Design review of a minibinder against YqgF

The starting design was a 64-residue helical minibinder set against the bacterial pre-16S rRNA-processing nuclease YqgF.

Target sequence: MIFIGIDPGVKTGYAVWCTDQKKLVEVKTIGITMAMDLVRYERDMRGDLLVIVEDARKRKYFKGENINAKAQGAGSVKRDCSIWEEFLKSLGIGYVMRAPRNTKTSEQYFKKMTRWTGRTSSHARDAALLVVGMKAQNNLLIKN

Starting design: MSEQLKELKRLMKREFGDSMARAFVHAVIRNSAYYRAEVRSFLKRKGERGAEILRLFDEYFAAQ

Co-folded model of the target and the binder:
Amino acid sequence: MIFIGIDPGVKTGYAVWCTDQKKLVEVKTIGITMAMDLVRYERDMRGDLLVIVEDARKRKYFKGENINAKAQGAGSVKRDCSIWEEFLKSLGIGYVMRAPRNTKTSEQYFKKMTRWTGRTSSHARDAALLVVGMKAQNNLLIKN
Amino acid sequence: MSEQLKELKRLMKREFGDSMARAFVHAVIRNSAYYRAEVRSFLKRKGERGAEILRLFDEYFAAQ
């Protein structure tokens, strides 16, 4: 099966993890409409997929952070997360919304960890890290 | 985009819709063994609906 990682935004992180090959088969940054087209495409091509979306609406801010600046910067991304959930739900595509991580991964460390050889943006890496290393049984635990 | 790829896109759009055709072209340009195997498996499952497209798909990659 495959897991599709989505990092929402105008520049959308899009990644595909294949459990059979135990590798990332796609890691890229694309427009939101092309990402939605590719998700629909993979649904039609395979039927055995789960989409994992990083949901900015679930972000928690720690005491001492600049909450106002961070919240304002996240407003359009939060709307994009709502659109992603509505899109996946309306098409009956299995999905999970995940709280964002507070850490960033460098391209050099990402390549070492995943063996990915292409160039990546931070959006593409964040999407990939939602799904890298997933196993087919993880889908059964999530979906049940 | 080549004339062969334009024809494949037209056929994919006719059979499976505009969204599928756009994503298909995007996947074909990536030219990976993963996407080629996925597309071939899909078109085989479609039987007669996929048969002409599968033939042209295989001809396209044979010419690359």

The binder's second helix lay along the target helix bearing M34, D37, L38, R40 and Y41, and reached the strand residues E26 and K28. Its third helix ran from target V25 across Y41 to M45 and R46. Nothing here was measured: the structures were modelled, and every effect on binding was a computed judgement of the predicted interface.

Design 1. F24R+Y34L changed binder F24, which grazed target Y41, and binder Y34, which rested on target V25. Predicted affinity fell sharply. The model could not place the binder reliably, leaving no contacts to interpret and no way to divide the blame.

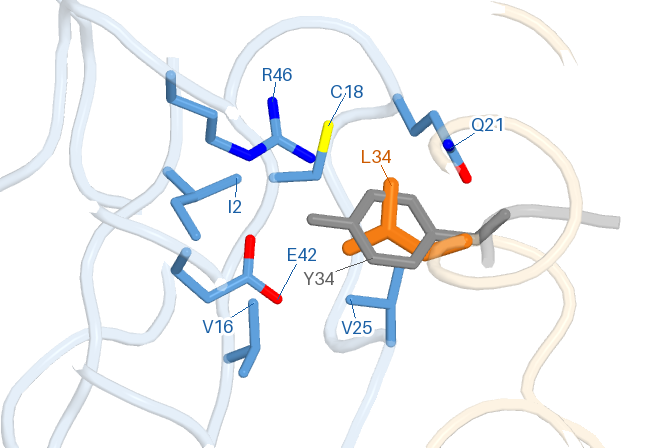
Y34L near target V25, E42 and R46, with the old side chain gray, the new one orange and target residues blue. These views use one predicted model apiece and draw its polar contacts as dashes; some don't hold up in repeat predictions, and the text doesn't count them.

Design 2. A27V+Y34R replaced binder A27, which sat against target Y41, and Y34, on target V25. The modelled interface improved greatly, and this became the current lead. V27 stayed on target Y41, which binder V39 now also touched, while R34 kept the V25 contact and formed salt bridges with target E26 and E42. Fuller packing around the tyrosine or the new charge pairs could have helped, but the substitutions were not tested separately.

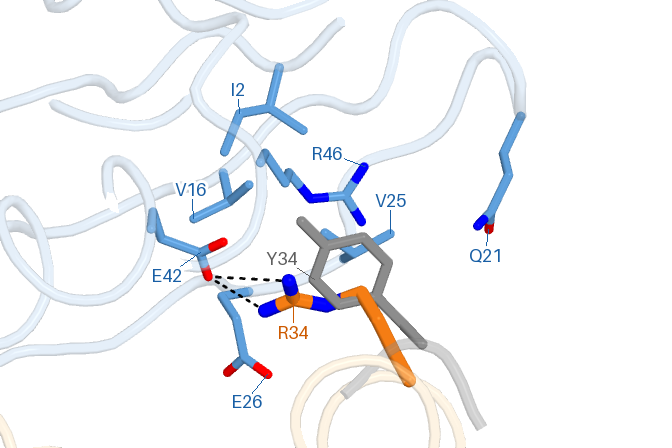
Y34R near target V25, E26 and E42.

Design 3. H26F altered a binder histidine that hydrogen-bonded to target K28 and lay against target M34 and L38. Predicted affinity rose, and the substitution was carried forward. F26 gave up the hydrogen bond and packed against all three residues. A larger, less polar ring probably suited a patch formed by methionine, leucine and the carbon stem of a lysine.

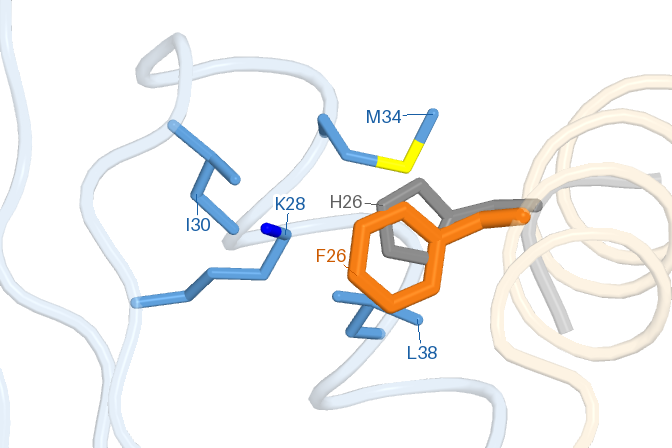
H26F beside target K28, M34 and L38.

Design 4. S19F+R45Q changed binder S19, hydrogen-bonded to target D37 and R40, and binder R45, then only brushing target D44 and M45. By the model, this design was much less likely to bind than the current lead. No dependable pose emerged. Phenylalanine is bulky and cannot make serine's side-chain hydrogen bonds, a plausible cause, though R45Q may have contributed.

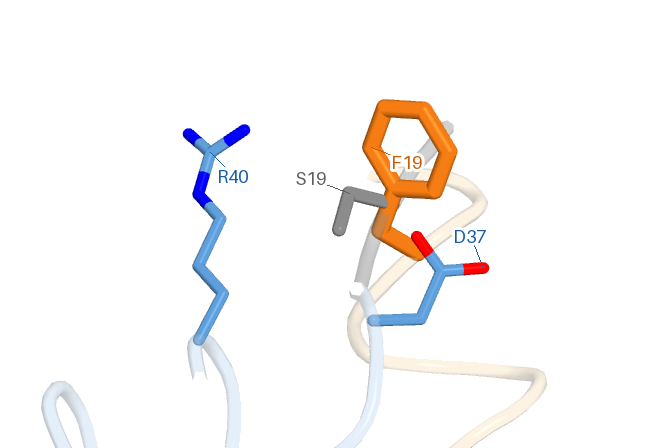
S19F beside target D37 and R40.

Design 5. E38A shortened a binder glutamate that hydrogen-bonded to target Y41 and lay on M45, close to the like-charged target E42. The modelled interface deteriorated badly. A38 hardly reached M45, and binder Y35 and V39 both came off target Y41. The glutamate's contacts seemed to be worth more than any relief from repulsion.

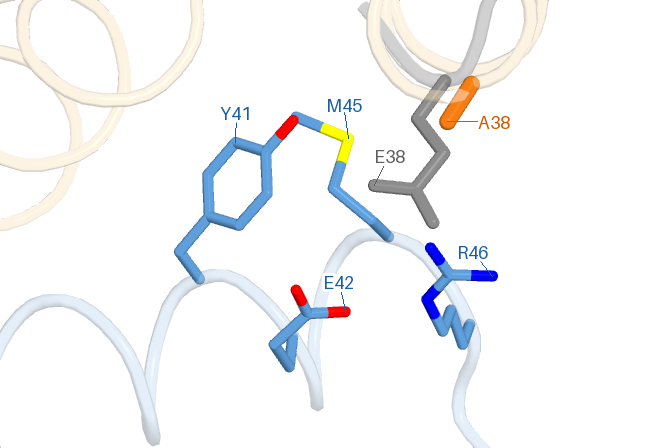
E38A among target Y41, E42, M45 and R46.

Design 6. E38K reversed the charge of the same binder residue, with its hydrogen bond to target Y41 and its packing on M45. Predicted affinity dropped steeply. K38 paired with target E42 and still touched M45, but the Y41 hydrogen bond was gone, and binder R45 lay near the like-charged target R46. The new salt bridge apparently could not replace what glutamate supplied.

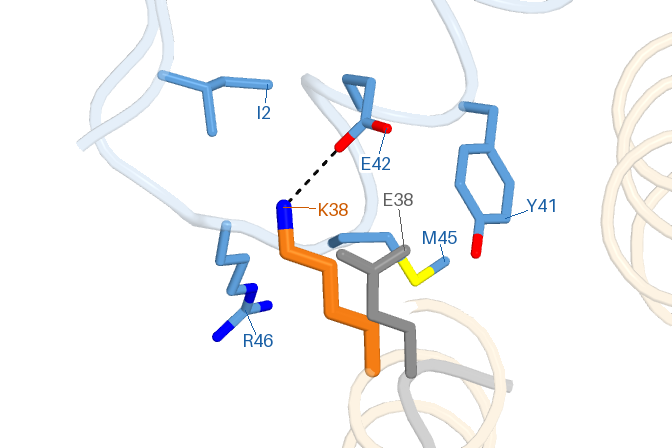
E38K among target Y41, E42, M45 and R46.

Design 7. R34V replaced the binder arginine that lay on target V25 and paired with target E42. The model rated this design more likely to bind, making it the current lead. V34 kept the V25 contact, binder Y35 joined it there, and binder A23 regained target L38. The salt bridge was thus dispensable, and a compact hydrophobic side chain may have let the helices seat better.

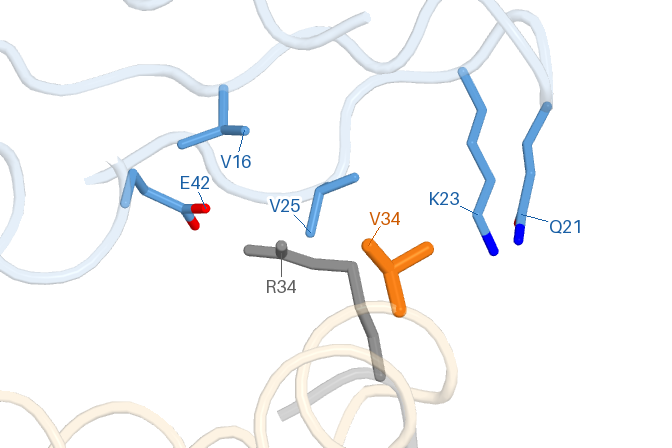
R34V near target V25 and E42.

Design 8. V34M lengthened the binder side chain resting on target V25. Predicted affinity was essentially unchanged, and valine stayed. M34 of the binder reached target C18 as well as V25, while binder Y35 lost its V25 contact, so gain and loss may have cancelled.

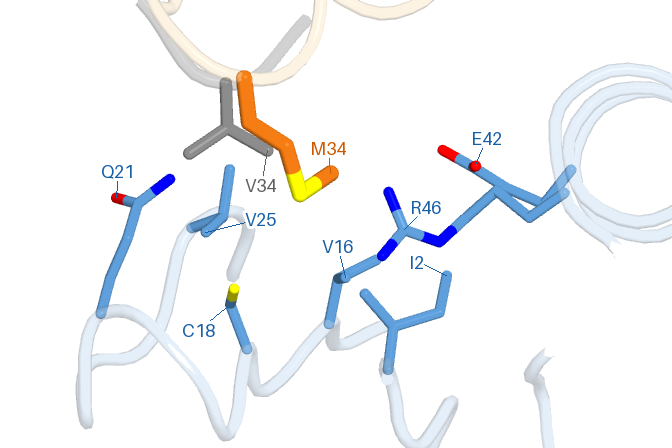
V34M near target C18 and V25.

Design 9. A23R+R45I changed binder A23, nestled among target D37, L38 and Y41, and binder R45, now hydrogen-bonded to the target backbone at D44 and M45. The modelled interface deteriorated severely. The binder had no well-defined placement. Arginine was probably too large for the alanine's space, but isoleucine also could not supply R45's side-chain hydrogen bonds, and neither effect was isolated.

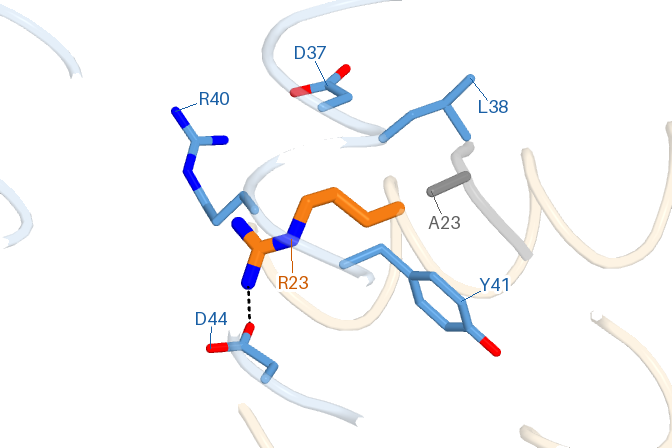
A23R among target D37, L38 and Y41.

Design 10. E38D trimmed one carbon from the binder glutamate, which in the current lead hydrogen-bonded to target Y41, packed on M45 and R46, and formed a salt bridge with R46. Predicted affinity fell a long way. D38 kept the salt bridge but lost the hydrogen bond and the packing, and binder Y35 and V39 left target Y41. Alanine, lysine and aspartate all lacked the Y41 hydrogen bond, suggesting that this position needed both glutamate's carboxylate and its reach.

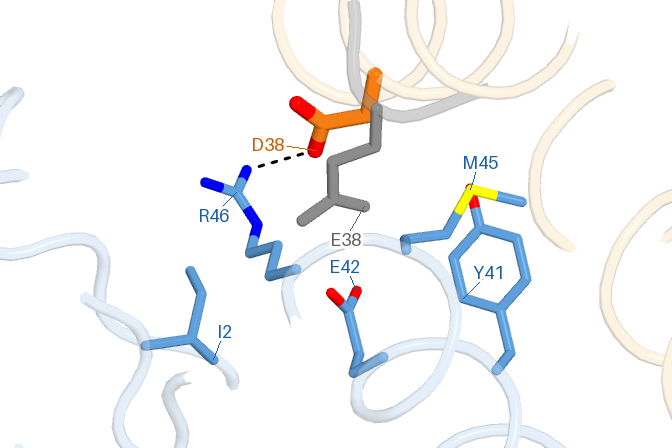
E38D among target Y41, E42, M45 and R46.

Design 11. R22D reversed a binder charge that paired with target D37 and lay near target R40. The result was far less likely to bind, by the model. D22 only skimmed target M34, and packing loosened elsewhere: binder A23 left target D37, F26 left M34, and Y35 left Y41. Losing the salt bridge and placing an acid near D37 probably unsettled the second helix.

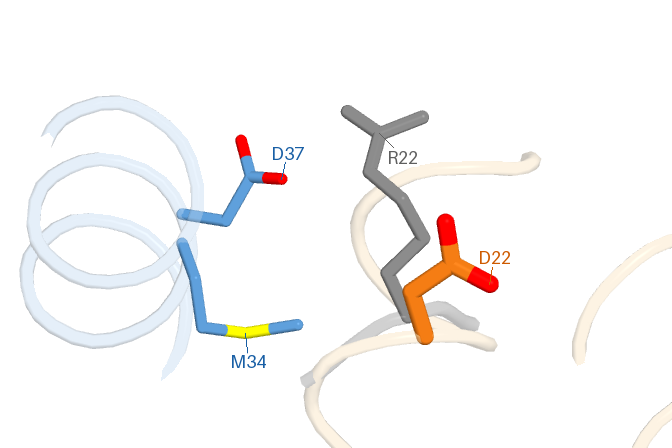
R22D near target M34 and D37.

Design 12. S32H+Y35D changed binder S32, a loop residue just touching target V25, and binder Y35, which lay on target V25 and Y41. The modelled interface became much poorer. H32 packed on V25, while D35 paired with target R46 but sat near the like-charged E42. Binder V34 slipped from target V25 to Q21, and binder E38 lost its hydrogen bond to Y41. Removing the aromatic ring was the likelier cause, although the histidine's share was unknown.

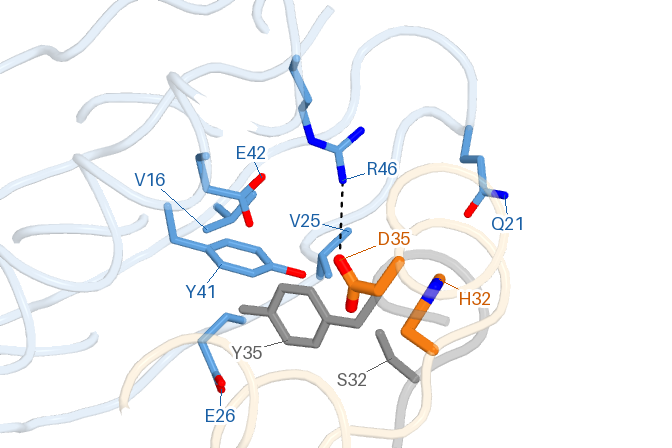
S32H+Y35D near target V25, Y41, E42 and R46.

Design 13. F26H restored histidine where the binder's phenylalanine covered target E26, K28, M34 and L38. Predicted affinity fell. H26 hydrogen-bonded to target E26 and still packed on E26 and L38, but no longer on K28 or M34. As in design 3, covering this patch with a larger ring appeared to matter more than a hydrogen bond.

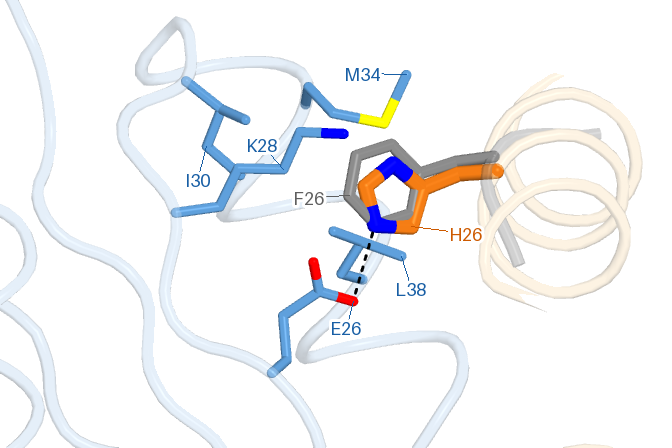
F26H beside target E26, K28, M34 and L38.

Design 14. V27K put a long, charged side chain in place of the binder valine on target Y41. The model judged binding far less likely. K27 still touched Y41 and gained a salt bridge to target E42, but binder Y35 and E38 lost their contacts with Y41, and binder M20 left target M45. Lysine probably disrupted the close fit around the tyrosine.

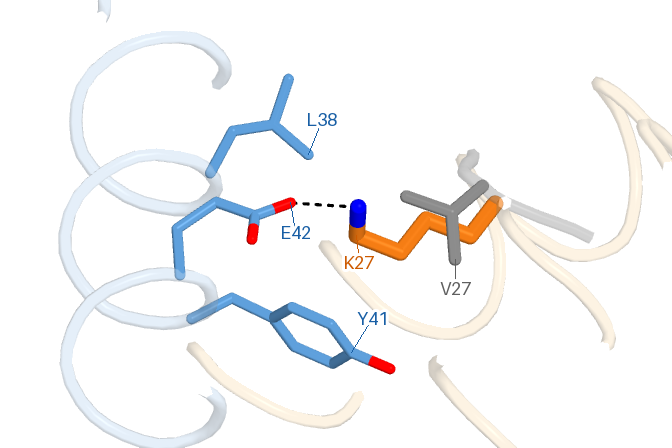
V27K beside target L38, Y41 and E42.

Design 15. F26Y added a hydroxyl to the binder ring lying on target E26, K28, M34 and L38. The modelled interface held about level, and phenylalanine was retained. Y26 hydrogen-bonded to target E26 and kept all the packing except that on K28. Either six-membered ring seemed to serve, with no net reward for the hydrogen bond.

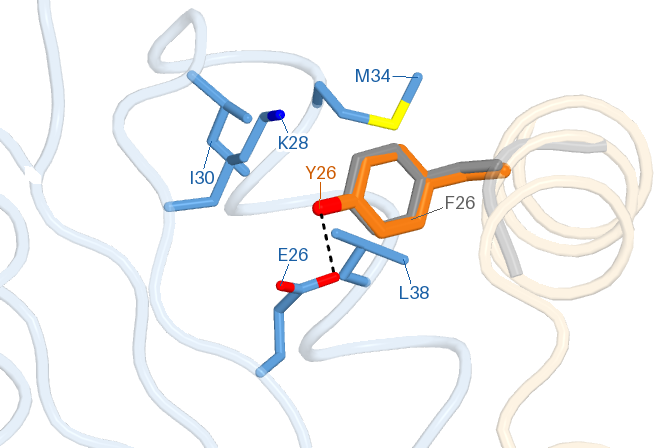
F26Y beside target E26, K28, M34 and L38.

Design 16. F42Y+E48P changed binder F42, which rested on target D44 and M45, and binder E48, in the fourth helix with no lasting target contact. Predicted affinity barely moved, so the current lead stood. Y42 made the same contacts as phenylalanine and P48 stayed clear of the target, which probably explained the tolerance.

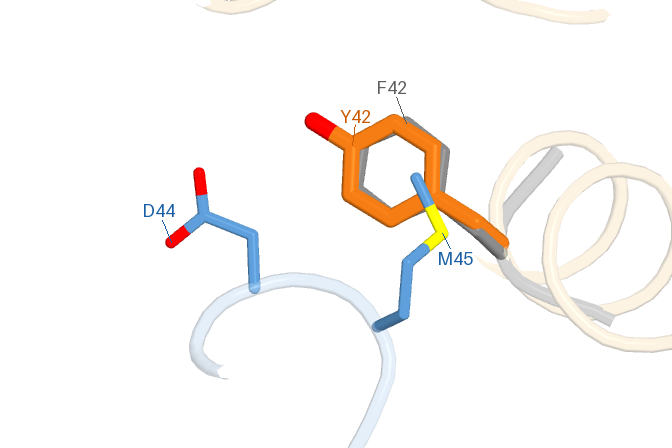
F42Y beside target D44 and M45.

The best overall was design 7, carrying H26F+A27V+Y34V relative to the start. Its interface was modelled with confidence, and its predicted affinity was far above that of the starting design.

Final sequence: MSEQLKELKRLMKREFGDSMARAFVFVVIRNSAVYRAEVRSFLKRKGERGAEILRLFDEYFAAQ

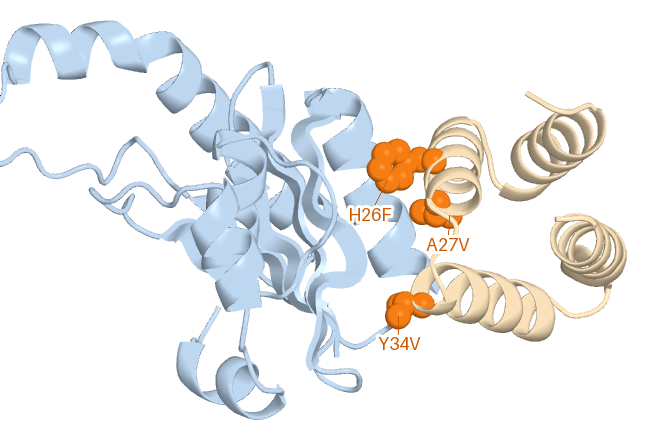
The final complex, with the target pale blue, the binder pale orange and the side chains that differ from the start as orange spheres.

The predictions favored a binder that enclosed target Y41 with A23, V27, Y35 and V39 and hydrogen-bonded to it through E38, where no replacement for glutamate was tolerated. They also favored phenylalanine or tyrosine at binder position 26, over target M34 and L38; valine or methionine at 34, on target V25; and arginine at 22, opposite target D37. Either phenylalanine or tyrosine appeared acceptable at 42, beside binder M20 on target D44 and M45. The small S19 and A23, the aromatic Y35 and the backbone-binding R45 looked worth keeping, though they were changed only in paired substitutions. What the model disfavored was shortening or reversing E38, placing an acid at 22, returning to histidine at 26, and seeking salt bridges to target E42 at the expense of the contacts around Y41.